The binder covers a patch of bacterial L-threonylcarbamoyladenylate synthase where a short helix displays isoleucine, tryptophan and histidine side chains. Loops rich in acidic residues surround it. Structures and outcomes alike are computed, reflecting a model's assessment of binding rather than any measurement.

Target sequence: MQIIQVDPDSPDISIIQHAAAIIRNGGMIAFPTETVYGLGVDGTASDAIRRIYQAKGRPASKPVLVLIDDRIWLDHLTLDISDRAYRLMDSFWPGPLTLTFQAAPEVPVELLGRGTTIGIRHTASPIARALCRCSDRPITAPSANLSGRSDPLTAQEVEKDLGEAVDMILDGGRASEPKPSTVVDVSKAEPHLIRAGQIPFEEIVEIWETRH

Starting binder: MEEFMRRHGLTRREVARIFFFASLRNPEARRILERAAAETGLSYYEAAELVLESPEALAFLERLARARQ

Structure prediction before any mutation:
Amino acid sequence: MQIIQVDPDSPDISIIQHAAAIIRNGGMIAFPTETVYGLGVDGTASDAIRRIYQAKGRPASKPVLVLIDDRIWLDHLTLDISDRAYRLMDSFWPGPLTLTFQAAPEVPVELLGRGTTIGIRHTASPIARALCRCSDRPITAPSANLSGRSDPLTAQEVEKDLGEAVDMILDGGRASEPKPSTVVDVSKAEPHLIRAGQIPFEEIVEIWETRH
Amino acid sequence: MEEFMRRHGLTRREVARIFFFASLRNPEARRILERAAAETGLSYYEAAELVLESPEALAFLERLARARQ
């Protein structure tokens, strides 16, 4: 297991390519996001996703979101996206909004918990975007901590909880924003708040309900 | 390709998605998709529906379907 420093605003592409190869080969990487450190595997690989649950001690009933770098991934990961959901994407993506959609049948069921929806965020983090681009995969991003522990804001906090489980930690420094992404279910007629976060739900409802 | 879709009860979009997901770990499917992307100038994310016009993609899908029976 390695901890490698990367510039969070302009990550060294050779380091990112190395981490991306680990992901493509079923490995597990911790990395900083717009929020806290995330725990990343190939979001299309059932075996790798199961290792997320094992490493974190996460209940199988709780879903795991993925990060993407390009909205075209929605065509492959989701079904039946509404025009209103696209307006939310236009307003808040890339950024700290996670939307849940009906999952396409090819999406690994391990991501979905006990439901049928997949959580997706078009990340604004340069490190995370580069990882998605270089690995050619949606990348999981649950918090990089043991379930029930404090959110990890530094690579050292990640190492303490998960150092035995991860293959690499990308150290982008201390995460300065403790609030997580806002998570909203948009798979039905009305938006449903799953998790409060950096974007107030009233702003999401305003865009959802306002047309002109 | 139309006969394949009819035989398996799949829409074009569904077949494209199946092929795309296969390409993530199957080198033959990946090569076919990458060639199609290069010929059209599209990213291979975007090329997934267009690849279905390729005889190679059909041959791959027929083999994939037989292997899963």

Each step tests a mutation against the incumbent, the best design so far.

## Step 1: Phe20

Phenylalanine 20, in the binder's second helix, rests against the target's Trp73 and His76. Mutating it to alanine makes predicted affinity fall sharply, and the model finds no reliable placement for the binder. A methyl group probably cannot cover these aromatic side chains as a ring does.

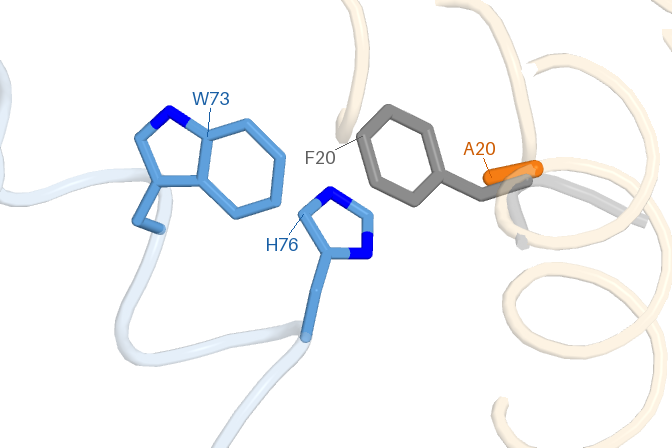
Phenylalanine 20 to alanine beside Trp73 and His76, with the old side chain gray, the new one orange and target residues blue. Only one of the repeated predictions is pictured each time, with dashes for its possible hydrogen bonds; a bond that most other predictions lack is treated as absent in the text.

## Step 2: Leu24

One turn along, the binder's leucine 24 becomes tyrosine. The leucine touches the target's Thr44 and Arg137, with a backbone hydrogen bond to the latter. The mutation is computed to be strongly unfavorable and leaves the pose uncertain. The longer, rigid side chain may not fit where the chains approach so closely.

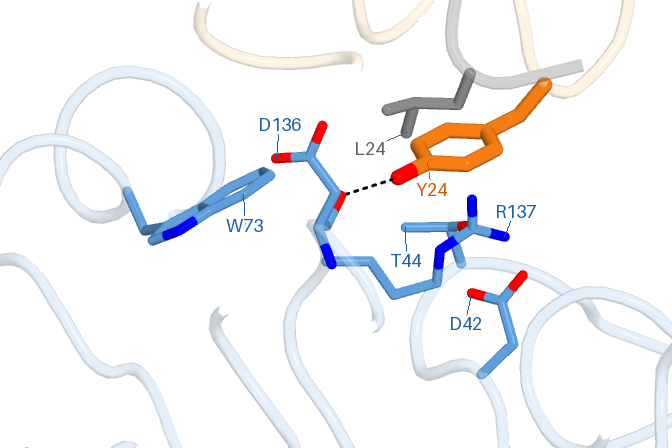
Leucine 24 to tyrosine near the target's Thr44 and Arg137.

## Step 3: Arg30

Arginine 30, in the binder's third helix, forms a salt bridge with the target's Asp136, close to the like charge of Arg137. With asparagine here, predicted binding is greatly reduced. No dependable pose emerges, perhaps because a short, neutral amide cannot replace the ion pair.

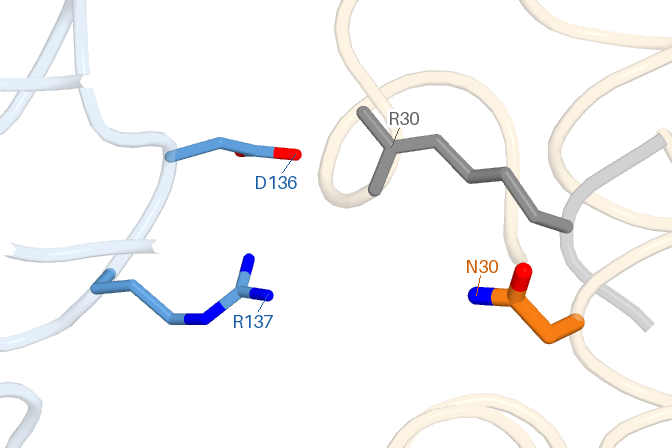
Arginine 30 to asparagine beside the target's Asp136 and Arg137.

## Step 4: Arg17

The binder's arginine 17, in the second helix, lies against the target's His76, Ala104 and Glu106. Its mutation to tyrosine is predicted to destabilize the complex severely. The binding mode becomes uncertain; a stiff ring may be a poor substitute for a flexible cation near an acidic loop.

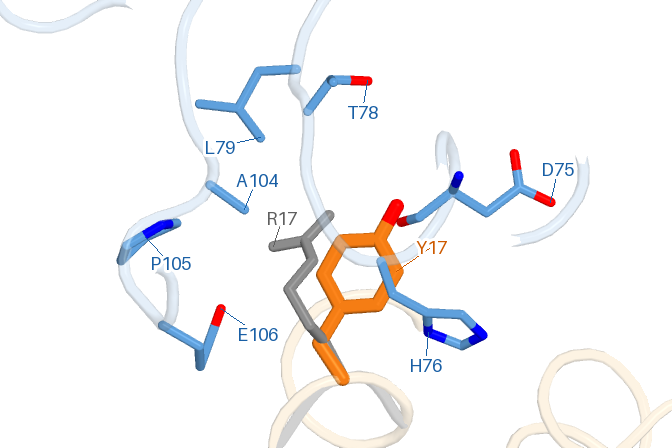
Arginine 17 to tyrosine, overlaid on the earlier pose, near the target's His76, Ala104 and Glu106.

## Step 5: Arg17

Arginine 17 to valine puts a small, branched residue in place of the one reaching the target's His76, Ala104 and Glu106. The variant is predicted to bind worse, again without a trustworthy pose. Valine plausibly lacks both the reach and the charge for this site.

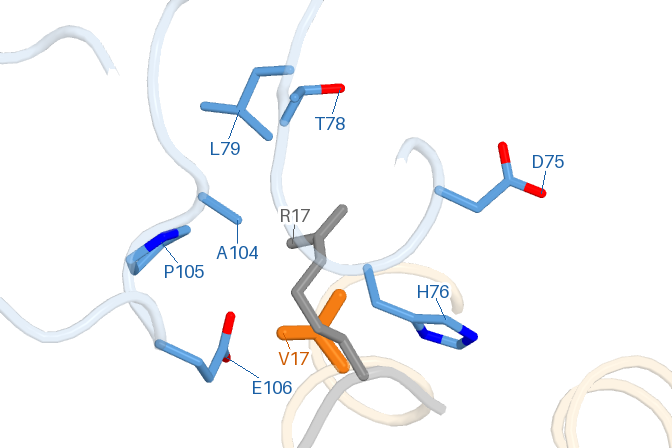
Arginine 17 to valine, overlaid on the earlier pose, near the target's His76, Ala104 and Glu106.

## Step 6: Arg17

Arginine 17 to leucine brings a larger aliphatic group to the same target residues. Predicted affinity falls steeply, and the binder's placement is unresolved. All three replacements remove a long, positive side chain, which suggests that hydrophobic contact alone is insufficient. The contacts do not explain why valine costs least.

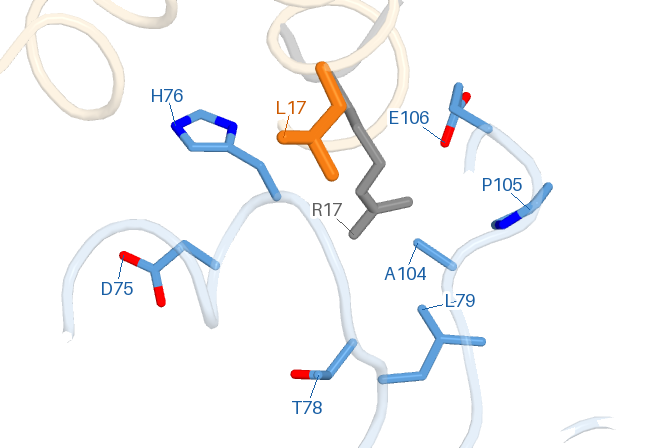
Arginine 17 to leucine, overlaid on the earlier pose, near the target's His76, Ala104 and Glu106.

## Step 7: Arg30

The binder's arginine 30, partner of the target's Asp136, changes to leucine. Predicted binding is reduced, though less than with asparagine. Leucine makes no persistent contact with the target. Both results suggest that the salt bridge outweighs any repulsion from the target's Arg137.

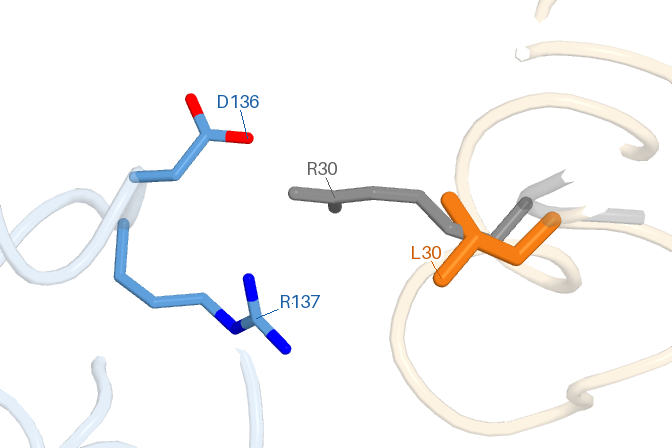
Arginine 30 to leucine beside the target's Asp136 and Arg137.

## Step 8: Tyr45

Tyrosine 45, in the binder's fourth helix, sits against the target's Ile72 and Trp73. It hydrogen-bonds to Asp136 and, through its backbone, to His76. Mutation to phenylalanine is computed to be unfavorable and yields no well-defined pose. Only the hydroxyl is removed, so the bond to Asp136 probably matters.

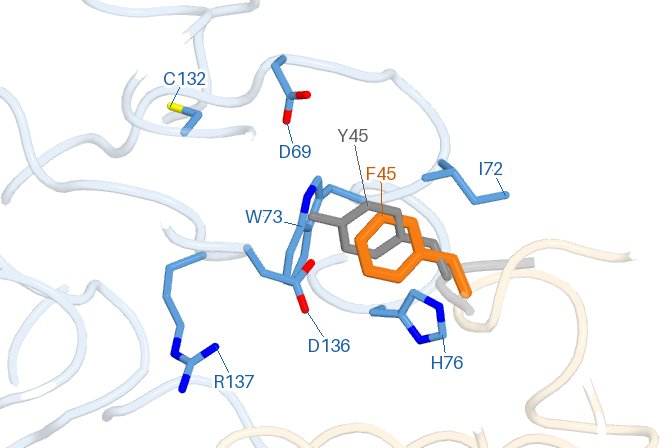
Tyrosine 45 to phenylalanine among the target's Ile72, Trp73, His76 and Asp136.

## Step 9: Tyr45

Tyrosine 45 to arginine exchanges the phenol between the target's Ile72, Trp73 and Asp136 for a cation. Predicted affinity rises, and this variant becomes the incumbent.

Arginine retains the packing against Ile72 and Trp73 and the backbone bond to His76, while forming salt bridges with the target's Asp69 and Asp136. It seems to suit both parts of the site, offering a hydrocarbon stem to the nonpolar surface and a charged tip to the carboxylates.

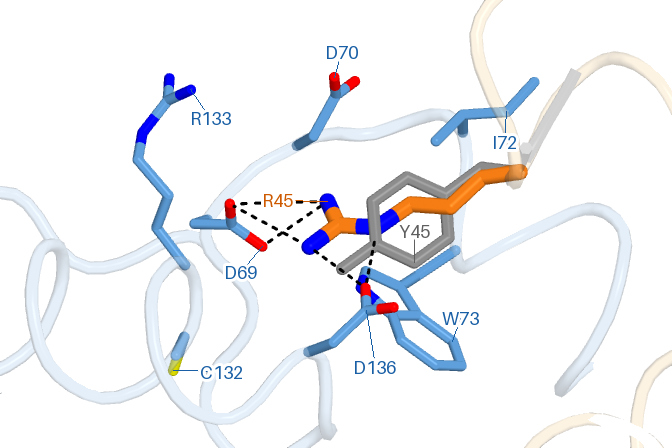
Tyrosine 45 to arginine among the target's Asp69, Ile72, Trp73 and Asp136.

## Step 10: Tyr44

The binder's tyrosine 44, which leans on the target's Asp136 in the incumbent, becomes proline. The mutation is predicted to stabilize the complex and is carried forward with Arg45.

Proline has no lasting contact with the target, so contacts do not account for the gain. It lies at the start of the fourth helix, where proline is often well accommodated, and may steady the backbone that presents Arg45.

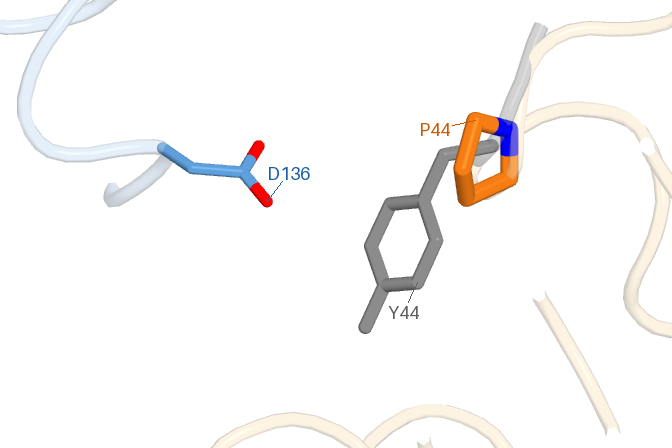
Tyrosine 44 to proline near the target's Asp136.

## Step 11: Arg45

With Pro44 in place, the binder's arginine 45, which bridges the target's Asp69 and Asp136, reverts to tyrosine. The variant is predicted to bind much worse. Tyrosine recovers its original packing and hydrogen bonds but forms no salt bridges, supporting the inference that charge underlies arginine's advantage.

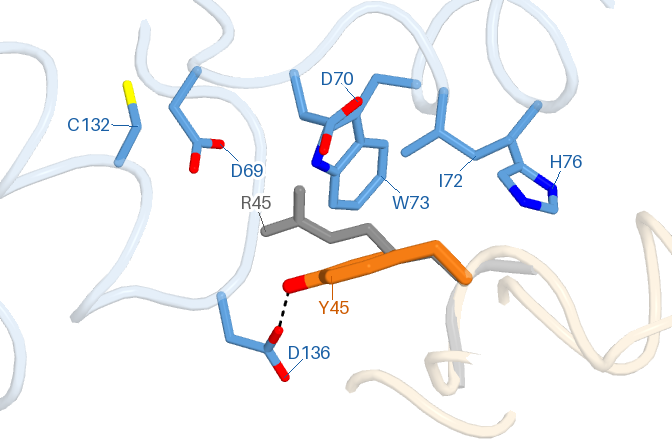
Arginine 45 to tyrosine among the target's Asp69, Ile72, Trp73 and Asp136.

## Step 12: Arg25

Arginine 25, in the binder's second helix, pairs with the target's Asp42, hydrogen-bonds to Thr44 and touches Ala45, with Arg137 nearby. On mutation to leucine, predicted affinity falls markedly. The binder adopts a different pose, with leucine against the target's Thr44 and His76. The lost polar interactions probably help to fix its orientation.

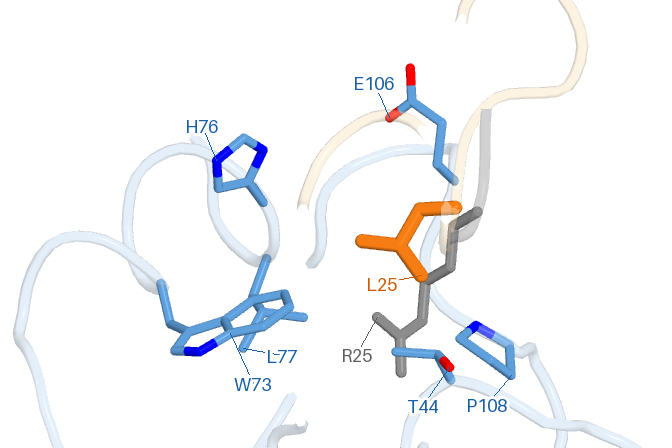
Arginine 25 to leucine, with the old binder overlaid on the new pose, near the target's Thr44 and His76.

## Step 13: Ile18

Isoleucine 18, also in the binder's second helix, only grazes the target's Glu106. With leucine, predicted binding is essentially unchanged, and the incumbent stays. Leucine makes fuller contact with Glu106, but nonpolar packing against a charged residue at the interface's edge apparently adds little.

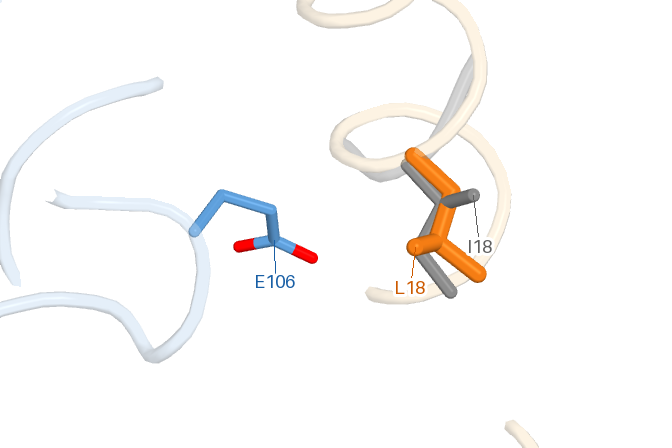
Isoleucine 18 to leucine beside the target's Glu106.

## Step 14: Phe20

The binder's phenylalanine 20, against the target's Trp73 and His76, changes to leucine. This is computed to be highly unfavorable. Leucine still meets His76 but loses Trp73. Together with the alanine result, this suggests that a broad ring is needed to span both.

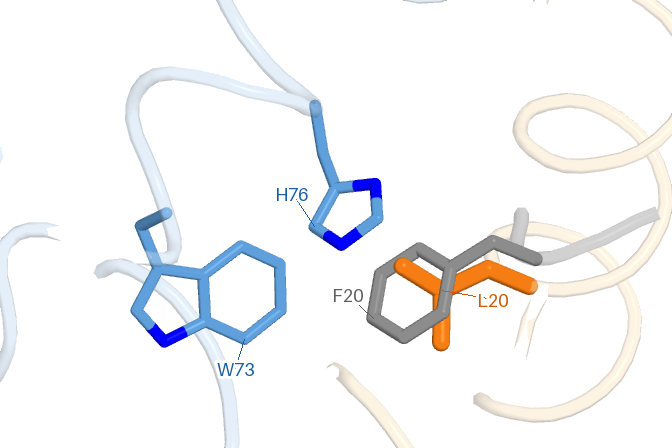
Phenylalanine 20 to leucine beside the target's Trp73 and His76.

## Step 15: Phe21

Phenylalanine 21, in the binder's second helix, contacts the target's Thr44, His76 and Glu106. Substituting lysine is predicted to destabilize the complex greatly, and the model cannot place the binder with confidence. Any attraction to Glu106 seems unable to compensate for the missing ring.

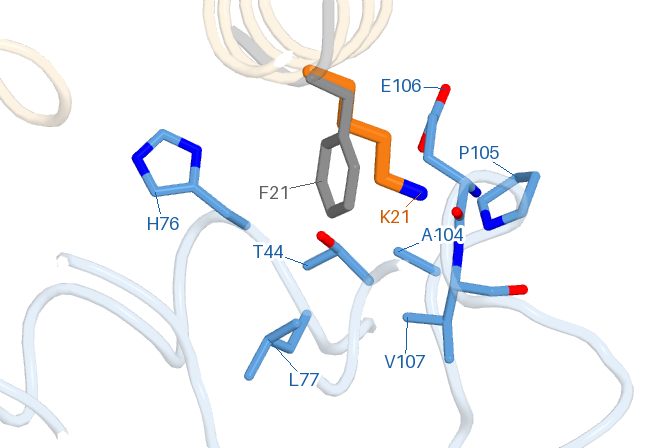
Phenylalanine 21 to lysine, overlaid on the earlier pose, near the target's Thr44, His76 and Glu106.

## Step 16: Phe21

Phenylalanine 21 to leucine keeps a nonpolar residue in the space bounded by the target's Thr44, His76 and Glu106. Predicted binding is substantially reduced. Leucine touches only Glu106, so the ring's size and shape probably matter here, beyond its hydrophobicity.

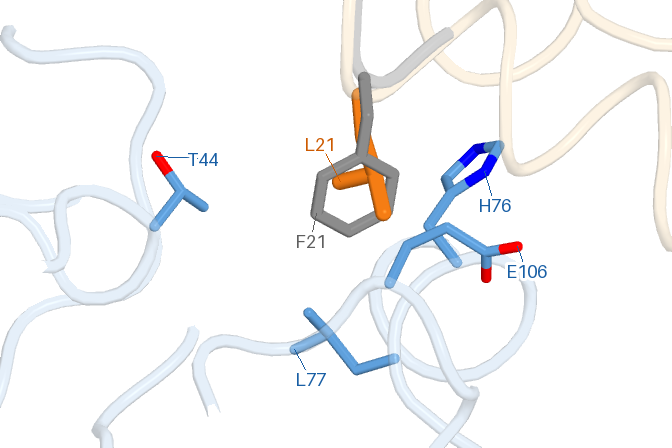
Phenylalanine 21 to leucine near the target's Thr44, His76 and Glu106.

## The resulting design

The best design carries tyrosine 44 to proline and tyrosine 45 to arginine. Its interface is modelled with confidence, and it is predicted to bind far better than the starting binder.

Final binder: MEEFMRRHGLTRREVARIFFFASLRNPEARRILERAAAETGLSPREAAELVLESPEALAFLERLARARQ

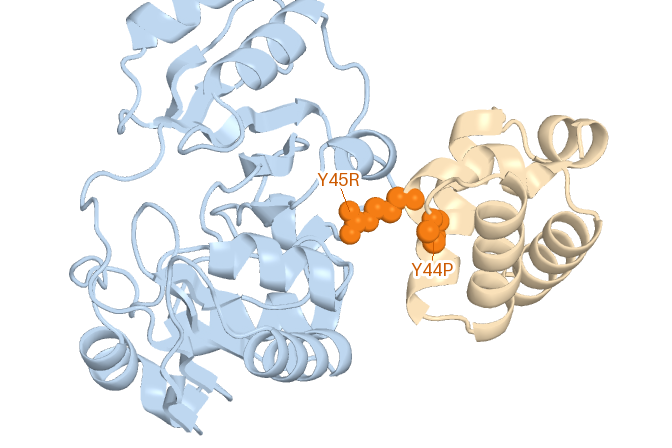
The whole final complex, with the target pale blue, the binder pale orange and the mutated side chains as orange spheres.

The predictions favor an aromatic center ringed by arginines. The binder's Phe20 covers the target's Trp73 and His76, Phe21 spans Thr44, His76 and Glu106, and Leu24 fits against Thr44 and Arg137. Around them, the binder's Arg17 pairs with the target's Glu106 in the final model, Arg25 with Asp42, Arg30 with Asp136, and Arg45 with both Asp69 and Asp136.

Proline is preferred to tyrosine at binder position 44, and position 18 accepts isoleucine or leucine. The predictions argue against neutral replacements for these arginines, nonaromatic residues at positions 20 and 21, and a bulky ring at position 24.